User: The target is a DUF3349 domain-containing protein from Limnothrix: MLLPPAIRDYVKAQFPIEQQETVLGILVNYPQDPAATAHTEQVLMAALTLAGGNLGQLKAYVEVAIEDEAELLGWAAAEGMHP

The starting nanobody is: QVQLQESGGGLVQAGGSLRLSCAASGTIIKIYLSGWYRQAPGKEREFVATITSGGNTYYADSVKGRFTISRDNAKNTVYLQMNSLKPEDTAVYYCAVLVRSGASGSYWGQGTQVTVSS

The predicted pose of the binder on its target:
Amino acid sequence: MLLPPAIRDYVKAQFPIEQQETVLGILVNYPQDPAATAHTEQVLMAALTLAGGNLGQLKAYVEVAIEDEAELLGWAAAEGMHP
Amino acid sequence: QVQLQESGGGLVQAGGSLRLSCAASGTIIKIYLSGWYRQAPGKEREFVATITSGGNTYYADSVKGRFTISRDNAKNTVYLQMNSLKPEDTAVYYCAVLVRSGASGSYWGQGTQVTVSS
């Protein structure tokens, strides 16, 4: 597992235990640039935060991130978007 | 610059069906995500369904198997087919999109009432 502790701890706290392995698998398979690890962590944390513990929403936000990371980060920063 | 208009709500008996539409108008460069959310009186807004730019769909557990999200890209319209409706589906349904329309942004419709009588 290449995921940092902050992301692993967030998954453990926010997702049902029966879904946690699936969630971690989605995040591990996220396209990563070894030279941009901090940026990738920011993107993954944004997707997790937007998903709010919902697996289907996480899958959707990860798809947005793969398509356009800057767009996902902008969306996560917008206050009017989130439940 | 982007406006969303929901339609198709109404009163229906339990076991019935409705089809909601959400037409997006204005300056739209790209739609990254479209979705439906609902809010019942006295409750927080909850996720119902989303469809991504790639066409993948995701649902809340409470509606899976009964509701289907779809879209018509030529019309910038997203749909929610709601089958086997239950009284607990009664809510105001909102569509929402994440779009690029100059600046990045999210937009929400004004909502359409769905009432399911027992």
């Amino acid at each position: 597992m290449l995921l940092p502790p902050a992301i692993r701890d967030y998954v453990k706290a926010q997702f049902p235990i029966e879904q946690q392995e699936t969630v971690l698998g989605i995040l591990v398979n996220y396209p990563q640039d070894p030279a941009a690890t901090a940026h990738t962590e920011q993107v993954l944390m944004a997707a997790l935060t937007l998903a709010g513990g919902n697996l289907g929403q996480l899958k959707a936000y990860v798809e947005v991130a793969i398509e356009d990371e800057a767009e996902l980060l902008g969306w996560a920063a917008a206050e009017g978007m989130h439940p | 610059q982007v406006q969303l208009q929901e339609s198709g709500g109404g009163l229906v008996q339990a076991g019935g069906s409705l089809r909601l539409s959400c037409a997006a108008s204005g300056t739209i460069i790209k739609i990254y995500l479209s979705g439906w959310y609902r809010q019942a009186p006295g409750k927080e807004r909850e996720f119902v369904a989303t469809i991504t730019s790639g066409g993948n769909t995701y649902y809340a557990d409470s509606v899976k198997g009964r509701f289907t999200i779809s879209r018509d890209n030529a019309k910038n319209t997203v749909y929610l087919q709601m089958n086997s409706l239950k009284p607990e589906d009664t809510a105001v349904y909102y569509c929402a999109v994440l779009v690029r329309s100059g600046a990045s942004g999210s937009y929400w419709g004004q909502g359409t009432q769905v009432t399911v009588s027992s």

Expert: All structures and binding outcomes here are computed predictions, not measurements.

User: Numbering each chain sequentially, what about binder Tyr32 to Arg and Leu33 to Glu? Tyr32 touches target Glu67, Asp68 and Glu71; Leu33 rests against target Tyr61 and Val64.

Expert: The predicted loss is large, and no reliable complex emerges. Putting a charged glutamate against hydrophobic side chains may be costly, though neither substitution is isolated.

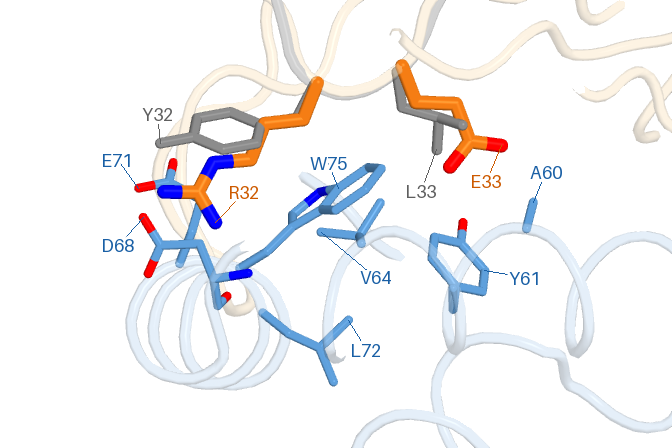
Tyr32 to Arg and Leu33 to Glu on the earlier pose (old side chains gray, new orange), near target Tyr61, Val64 and Asp68 (blue). Dashes in these pictures mark polar contacts in a single prediction; the text counts only contacts that most of the models share.

User: And Thr52 to Tyr, Leu98 to Ile and Ser106 to Thr? On the target, Thr52 meets Ala60 and Glu63, Leu98 meets Trp75, and Ser106 grazes Trp75 and Met81.

Expert: Predicted affinity decreases sharply, leaving the binder's placement uncertain. Tyrosine may be too bulky where threonine sits against the target helix.

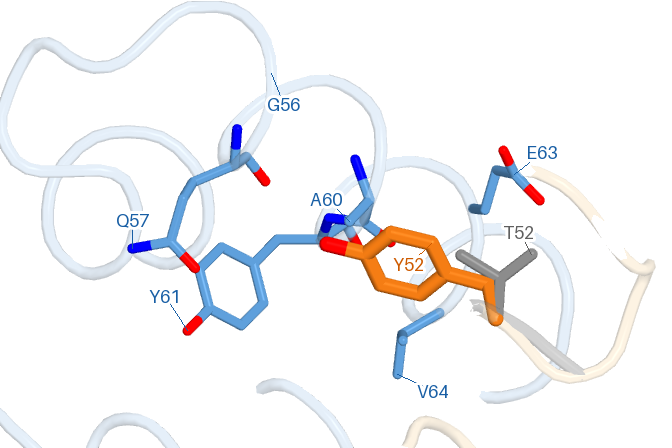
Thr52 to Tyr on the earlier pose, near target Ala60 and Glu63.

User: What about Val99 to Arg and Ser106 to Tyr in CDR3? Val99 brushes target Glu71, and Ser106 is similarly peripheral.

Expert: Predicted affinity is about unchanged, so the start remains the running best. Tyr106 hydrogen-bonds to target Tyr61, but the binder shifts, and its Arg100 and Ser104 lose their bonds to target Glu71. These effects may cancel.

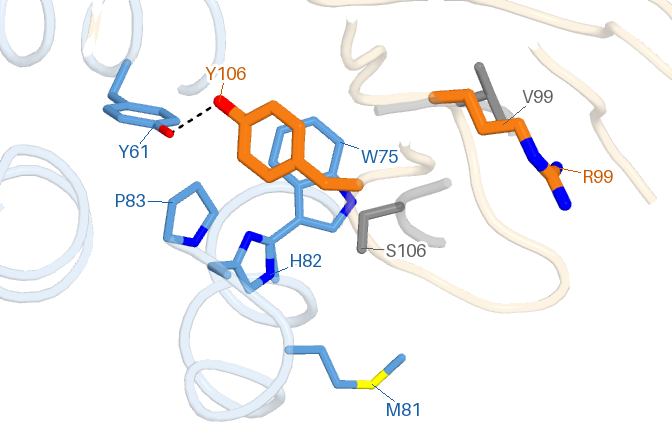
Ser106 to Tyr and Val99 to Arg, with target Tyr61 and Trp75.

User: How about Tyr32 to Ile and Arg100 to Asn? Tyr32 hydrogen-bonds to target Asp68, and Arg100 forms salt bridges with target Asp68 and Glu71.

Expert: This gives a large predicted loss, with no dependable pose. Removing two partners of this acidic patch, including a positive charge, is a plausible cause.

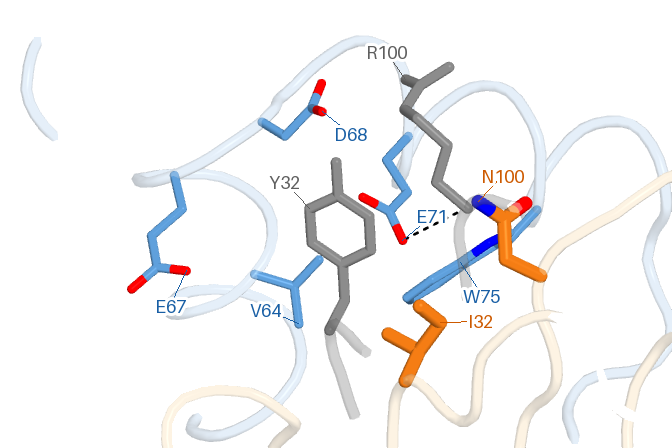
Tyr32 to Ile and Arg100 to Asn, with target Asp68 and Glu71.

User: What of Leu33 to Ile, beside target Tyr61 and Val64, with Ser106 to Pro, near target Met81?

Expert: Predicted affinity decreases. Ile33 keeps both neighbors and adds target Ala60, and Pro106 lies against Met81. However, binder Arg100 and Ser104 lose their bonds to target Glu71, which the added contacts apparently fail to offset.

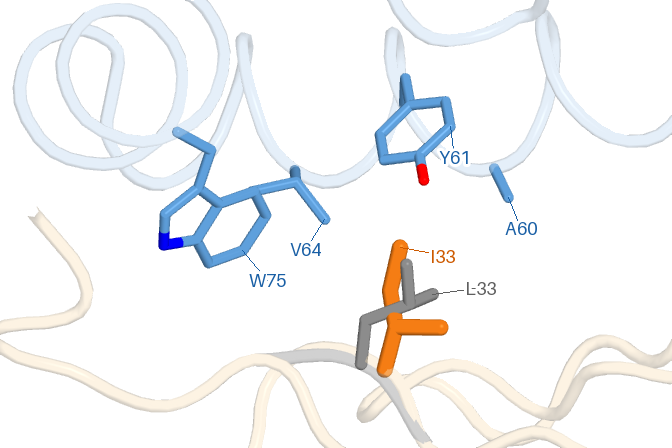
Leu33 to Ile, with target Ala60, Tyr61 and Val64.

User: And Lys30 to Ile with Tyr58 to Val? Lys30 pairs with target Glu67; Tyr58 covers target Gly56, Lys59 and Ala60 and hydrogen-bonds to Glu63.

Expert: A large predicted loss follows, without a credible complex. Isoleucine cannot form a salt bridge, and valine probably cannot span the helix surface as a flat ring does.

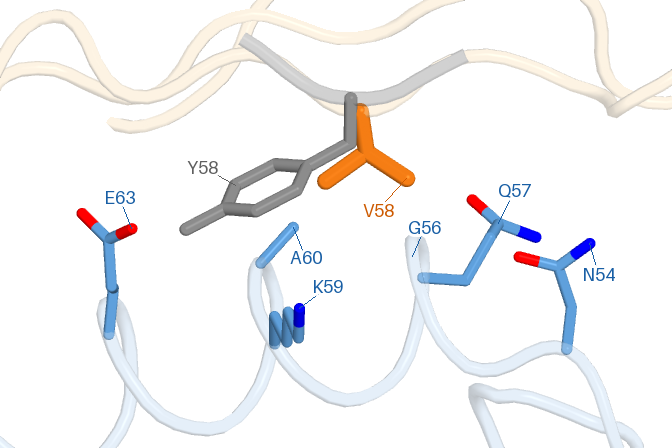
Tyr58 to Val on the earlier pose, near target Gly56, Lys59 and Glu63.

User: At those same contacts, what about Lys30 to Glu and Tyr58 to Ile?

Expert: Again predicted affinity decreases steeply, and the pose is unresolved. Glutamate may repel target Glu67, while isoleucine lacks tyrosine's ring and hydroxyl.

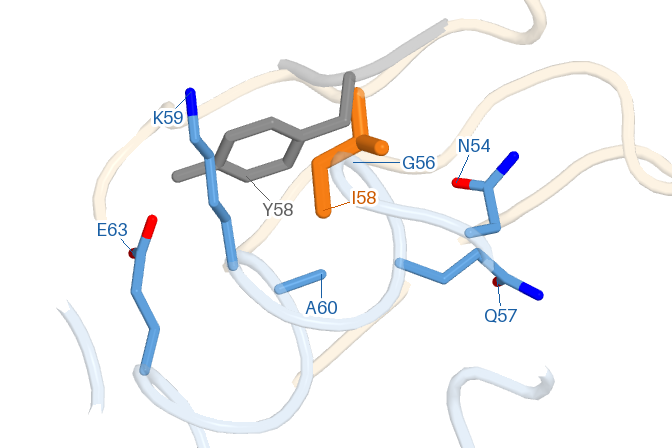
Tyr58 to Ile on the earlier pose, near target Gly56, Ala60 and Glu63.

User: What about Tyr32 to His, Ser53 to Asn and Ser104 to Tyr? The originals hydrogen-bond to target Asp68, Glu67 and Glu71, respectively.

Expert: The variant shows a predicted loss. Asn53 keeps the Glu67 bond, while His32 and Tyr104 both bond to Glu71. Reduced coverage of the acidic patch by position 32 may contribute, as may binder Tyr58's lost packing against target Glu63.

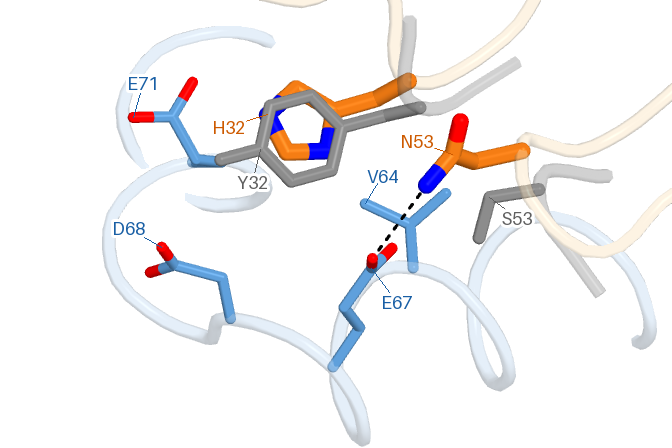
Tyr32 to His and Ser53 to Asn, with target Glu67, Asp68 and Glu71.

User: And Tyr58 to Thr with Arg100 to Tyr? Tyr58 lies along the target helix from Gly56 to Glu63, and Arg100 pairs with target Asp68 and Glu71.

Expert: The predicted loss is large. Thr58 reaches only Gly56, and Tyr100 just skims Glu71. Giving up both ring packing and salt bridges probably explains it.

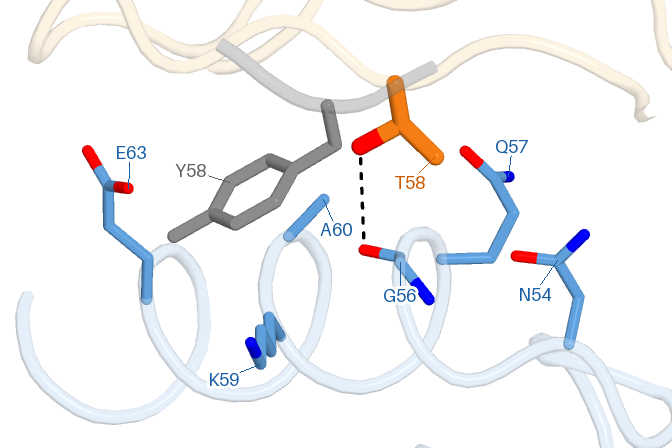
Tyr58 to Thr, with target Gly56, Lys59 and Glu63.

User: Suppose Arg100 to Tyr comes with Asn56 to Lys, where asparagine hydrogen-bonds to target Glu63?

Expert: Predicted affinity decreases greatly, with no trustworthy pose. Every variant lacking Arg100 fares poorly, suggesting its charge matters, although each carries another substitution.

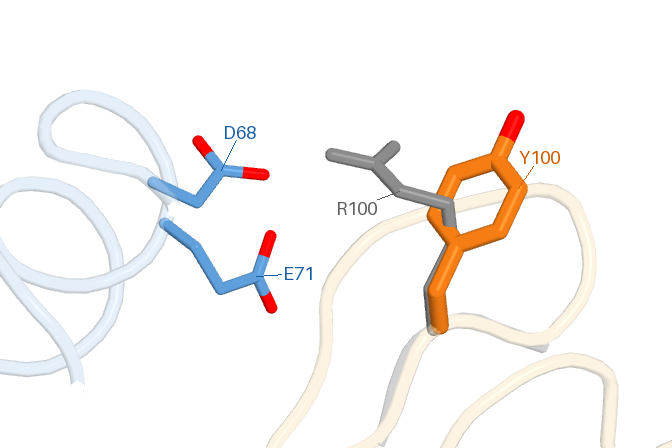
Arg100 to Tyr, with target Asp68 and Glu71.

User: What about Ser101 to Arg, Gly102 to Ser and Ser106 to Arg? The first two positions lack stable contacts; Ser106 grazes target Trp75 and Met81.

Expert: A predicted gain makes this the running best. Arg101 forms a backbone hydrogen bond with target Glu71, Arg106 bonds to target Tyr61, and Ser102 stays free. The binder shifts, linking its Asp61 to target Gln19, while its Arg100 and Ser104 lose their Glu71 bonds. Added positive charge plausibly suits this acidic surface.

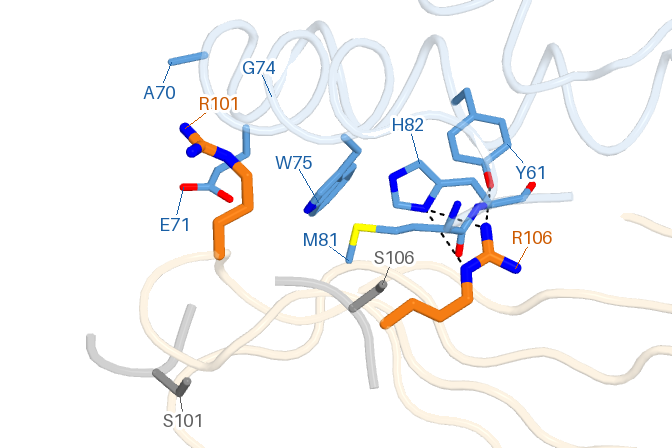
Ser106 to Arg and Ser101 to Arg, with target Tyr61, Glu71 and Trp75.

User: From there, how about Ser53 to Asn and Arg101 to Tyr? The current residues bond to target Glu67 and Glu71, respectively.

Expert: Predicted affinity holds about level, so neither is kept. Asn53 hardly reaches Glu67, while Tyr101 retains the backbone bond and lies against target Gly74, Trp75 and Ala78. New packing may balance the lost bond and charge.

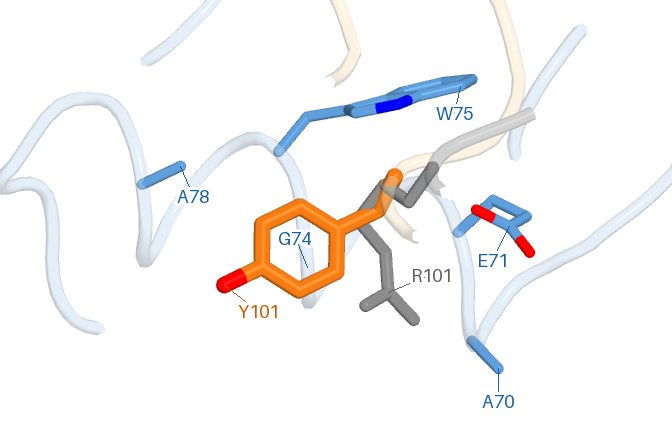
Arg101 to Tyr, with target Glu71, Gly74, Trp75 and Ala78.

User: And Tyr32 to Arg with Leu98 to Tyr? Tyr32 now touches target Val64, Trp75 and the acidic patch; Leu98 contacts target Tyr61 and Trp75.

Expert: Predicted affinity increases, and both join the running best. Arg32 forms salt bridges with target Glu67 and Glu71 and leans on Trp75, though binder Lys30 and Ser53 lose their Glu67 bonds. Tyr98 preserves leucine's contacts and hydrogen-bonds to target Glu79. Both seem to combine packing with polar pairing. Since Arg32 is tolerated here, Leu33 to Glu becomes the likelier culprit in the first variant.

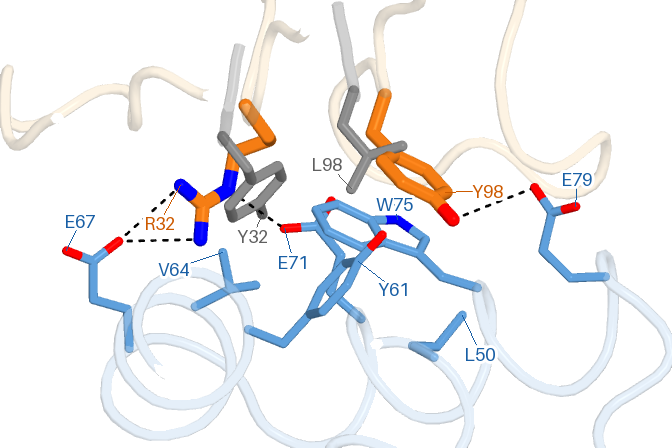
Tyr32 to Arg and Leu98 to Tyr, with target Glu67, Glu71, Trp75 and Glu79.

User: What of Gly54 to Val and Arg106 to Pro? Gly54 brushes target Glu63; Arg106 now holds target Glu79 through a salt bridge and a backbone hydrogen bond.

Expert: The result is a predicted loss. Val54 stays peripheral, Pro106 makes no lasting contact, and binder Tyr98 loses its Glu79 bond. Proline has neither a charge nor a backbone NH, which probably undoes this network.

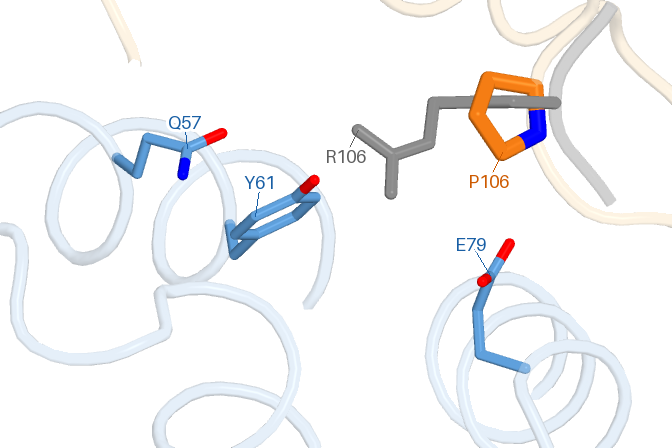
Arg106 to Pro, with target Tyr61 and Glu79.

User: How about Thr52 to Phe and Val99 to Phe? Thr52 touches target Ala60 and hydrogen-bonds to Glu63; Val99 skims target Glu71 and Trp75.

Expert: Predicted affinity decreases sharply. Phe52 touches only Glu63, without the bond, Phe99 remains marginal, and binder Arg101 and Arg106 lose salt bridges. As with tyrosine, a ring at 52 may fit poorly.

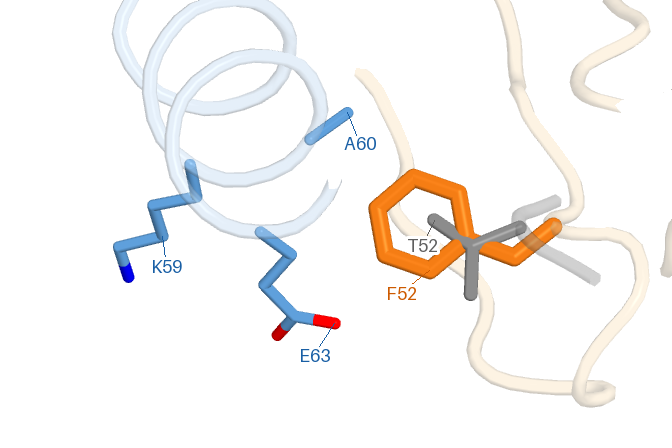
Thr52 to Phe, with target Lys59, Ala60 and Glu63.

User: And Thr52 to Leu with Asn56 to Ser? Both CDR2 residues touch and hydrogen-bond to target Glu63.

Expert: This brings a predicted gain and becomes the running best. Leu52 nestles against target Ala60, Glu63 and Val64, while Ser56 keeps a Glu63 bond. Threonine's hydrogen bond thus appears dispensable, and flexible leucine may fit where rigid rings do not.

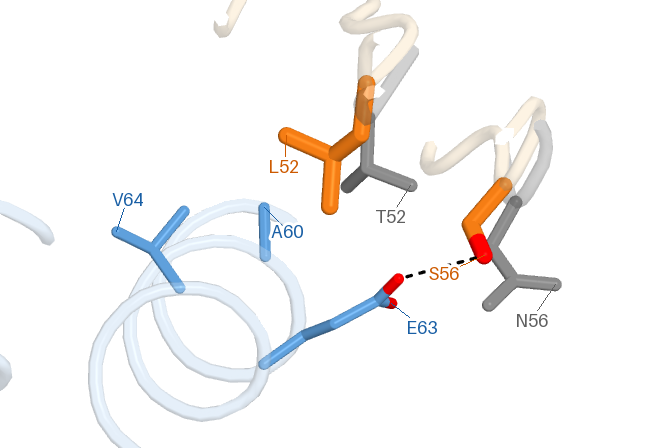
Thr52 to Leu and Asn56 to Ser, with target Ala60, Glu63 and Val64.

User: What about Leu33 to Tyr, Ser56 to Tyr and Tyr98 to Met? Leu33 and Tyr98 share target Tyr61 and Trp75; Ser56 and Tyr98 bond to target Glu63 and Glu79, respectively.

Expert: The predicted loss is large, and no convincing complex forms. The new rings may crowd the interface, and methionine lacks a hydroxyl for Glu79.

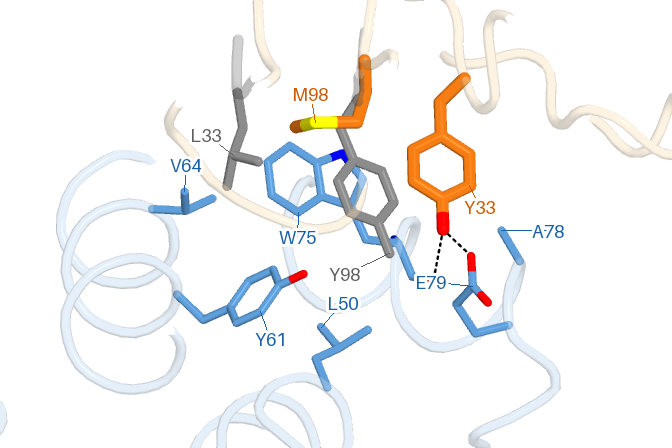
Tyr98 to Met and Leu33 to Tyr, with target Tyr61, Trp75 and Glu79.

User: Which design is best overall, and what does this target want?

Expert: The best combines Tyr32 to Arg, Thr52 to Leu, Asn56 to Ser, Leu98 to Tyr, Ser101 to Arg, Gly102 to Ser and Ser106 to Arg. It shows a large predicted gain over the start, with a confidently modelled interface.

Its sequence is: QVQLQESGGGLVQAGGSLRLSCAASGTIIKIRLSGWYRQAPGKEREFVATILSGGSTYYADSVKGRFTISRDNAKNTVYLQMNSLKPEDTAVYYCAVYVRRSASGRYWGQGTQVTVSS

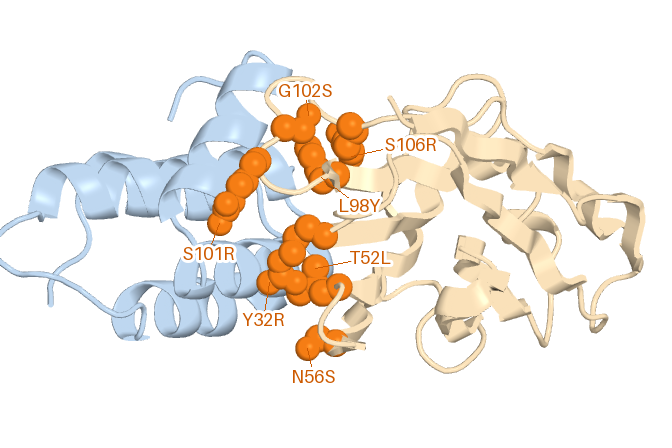
The final complex, with the target pale blue, the binder pale orange and substituted side chains as orange spheres.

The predictions favor positive charge around a hydrophobic center. Binder Arg32, Arg100 and Arg106 pair with target Glu67, Glu71 and Glu79, respectively, supported by backbone bonds from binder Val99 and Arg101. Centrally, leucine at 33 and tyrosine at 98 cover target Tyr61 and Trp75, while leucine at 52 covers target Ala60 and Val64. Tyrosine at 58 and a small polar residue at 56 hydrogen-bond to target Glu63. Framework Tyr37 and Phe47 meet target Gln57, and framework Asp61 bonds to target Gln19.

They disfavor rings at 52, charge or extra bulk at 33, long side chains at 56, proline at 106, and replacing binder Tyr58 or Arg100. Because every variant combines substitutions, these individual preferences remain inferences.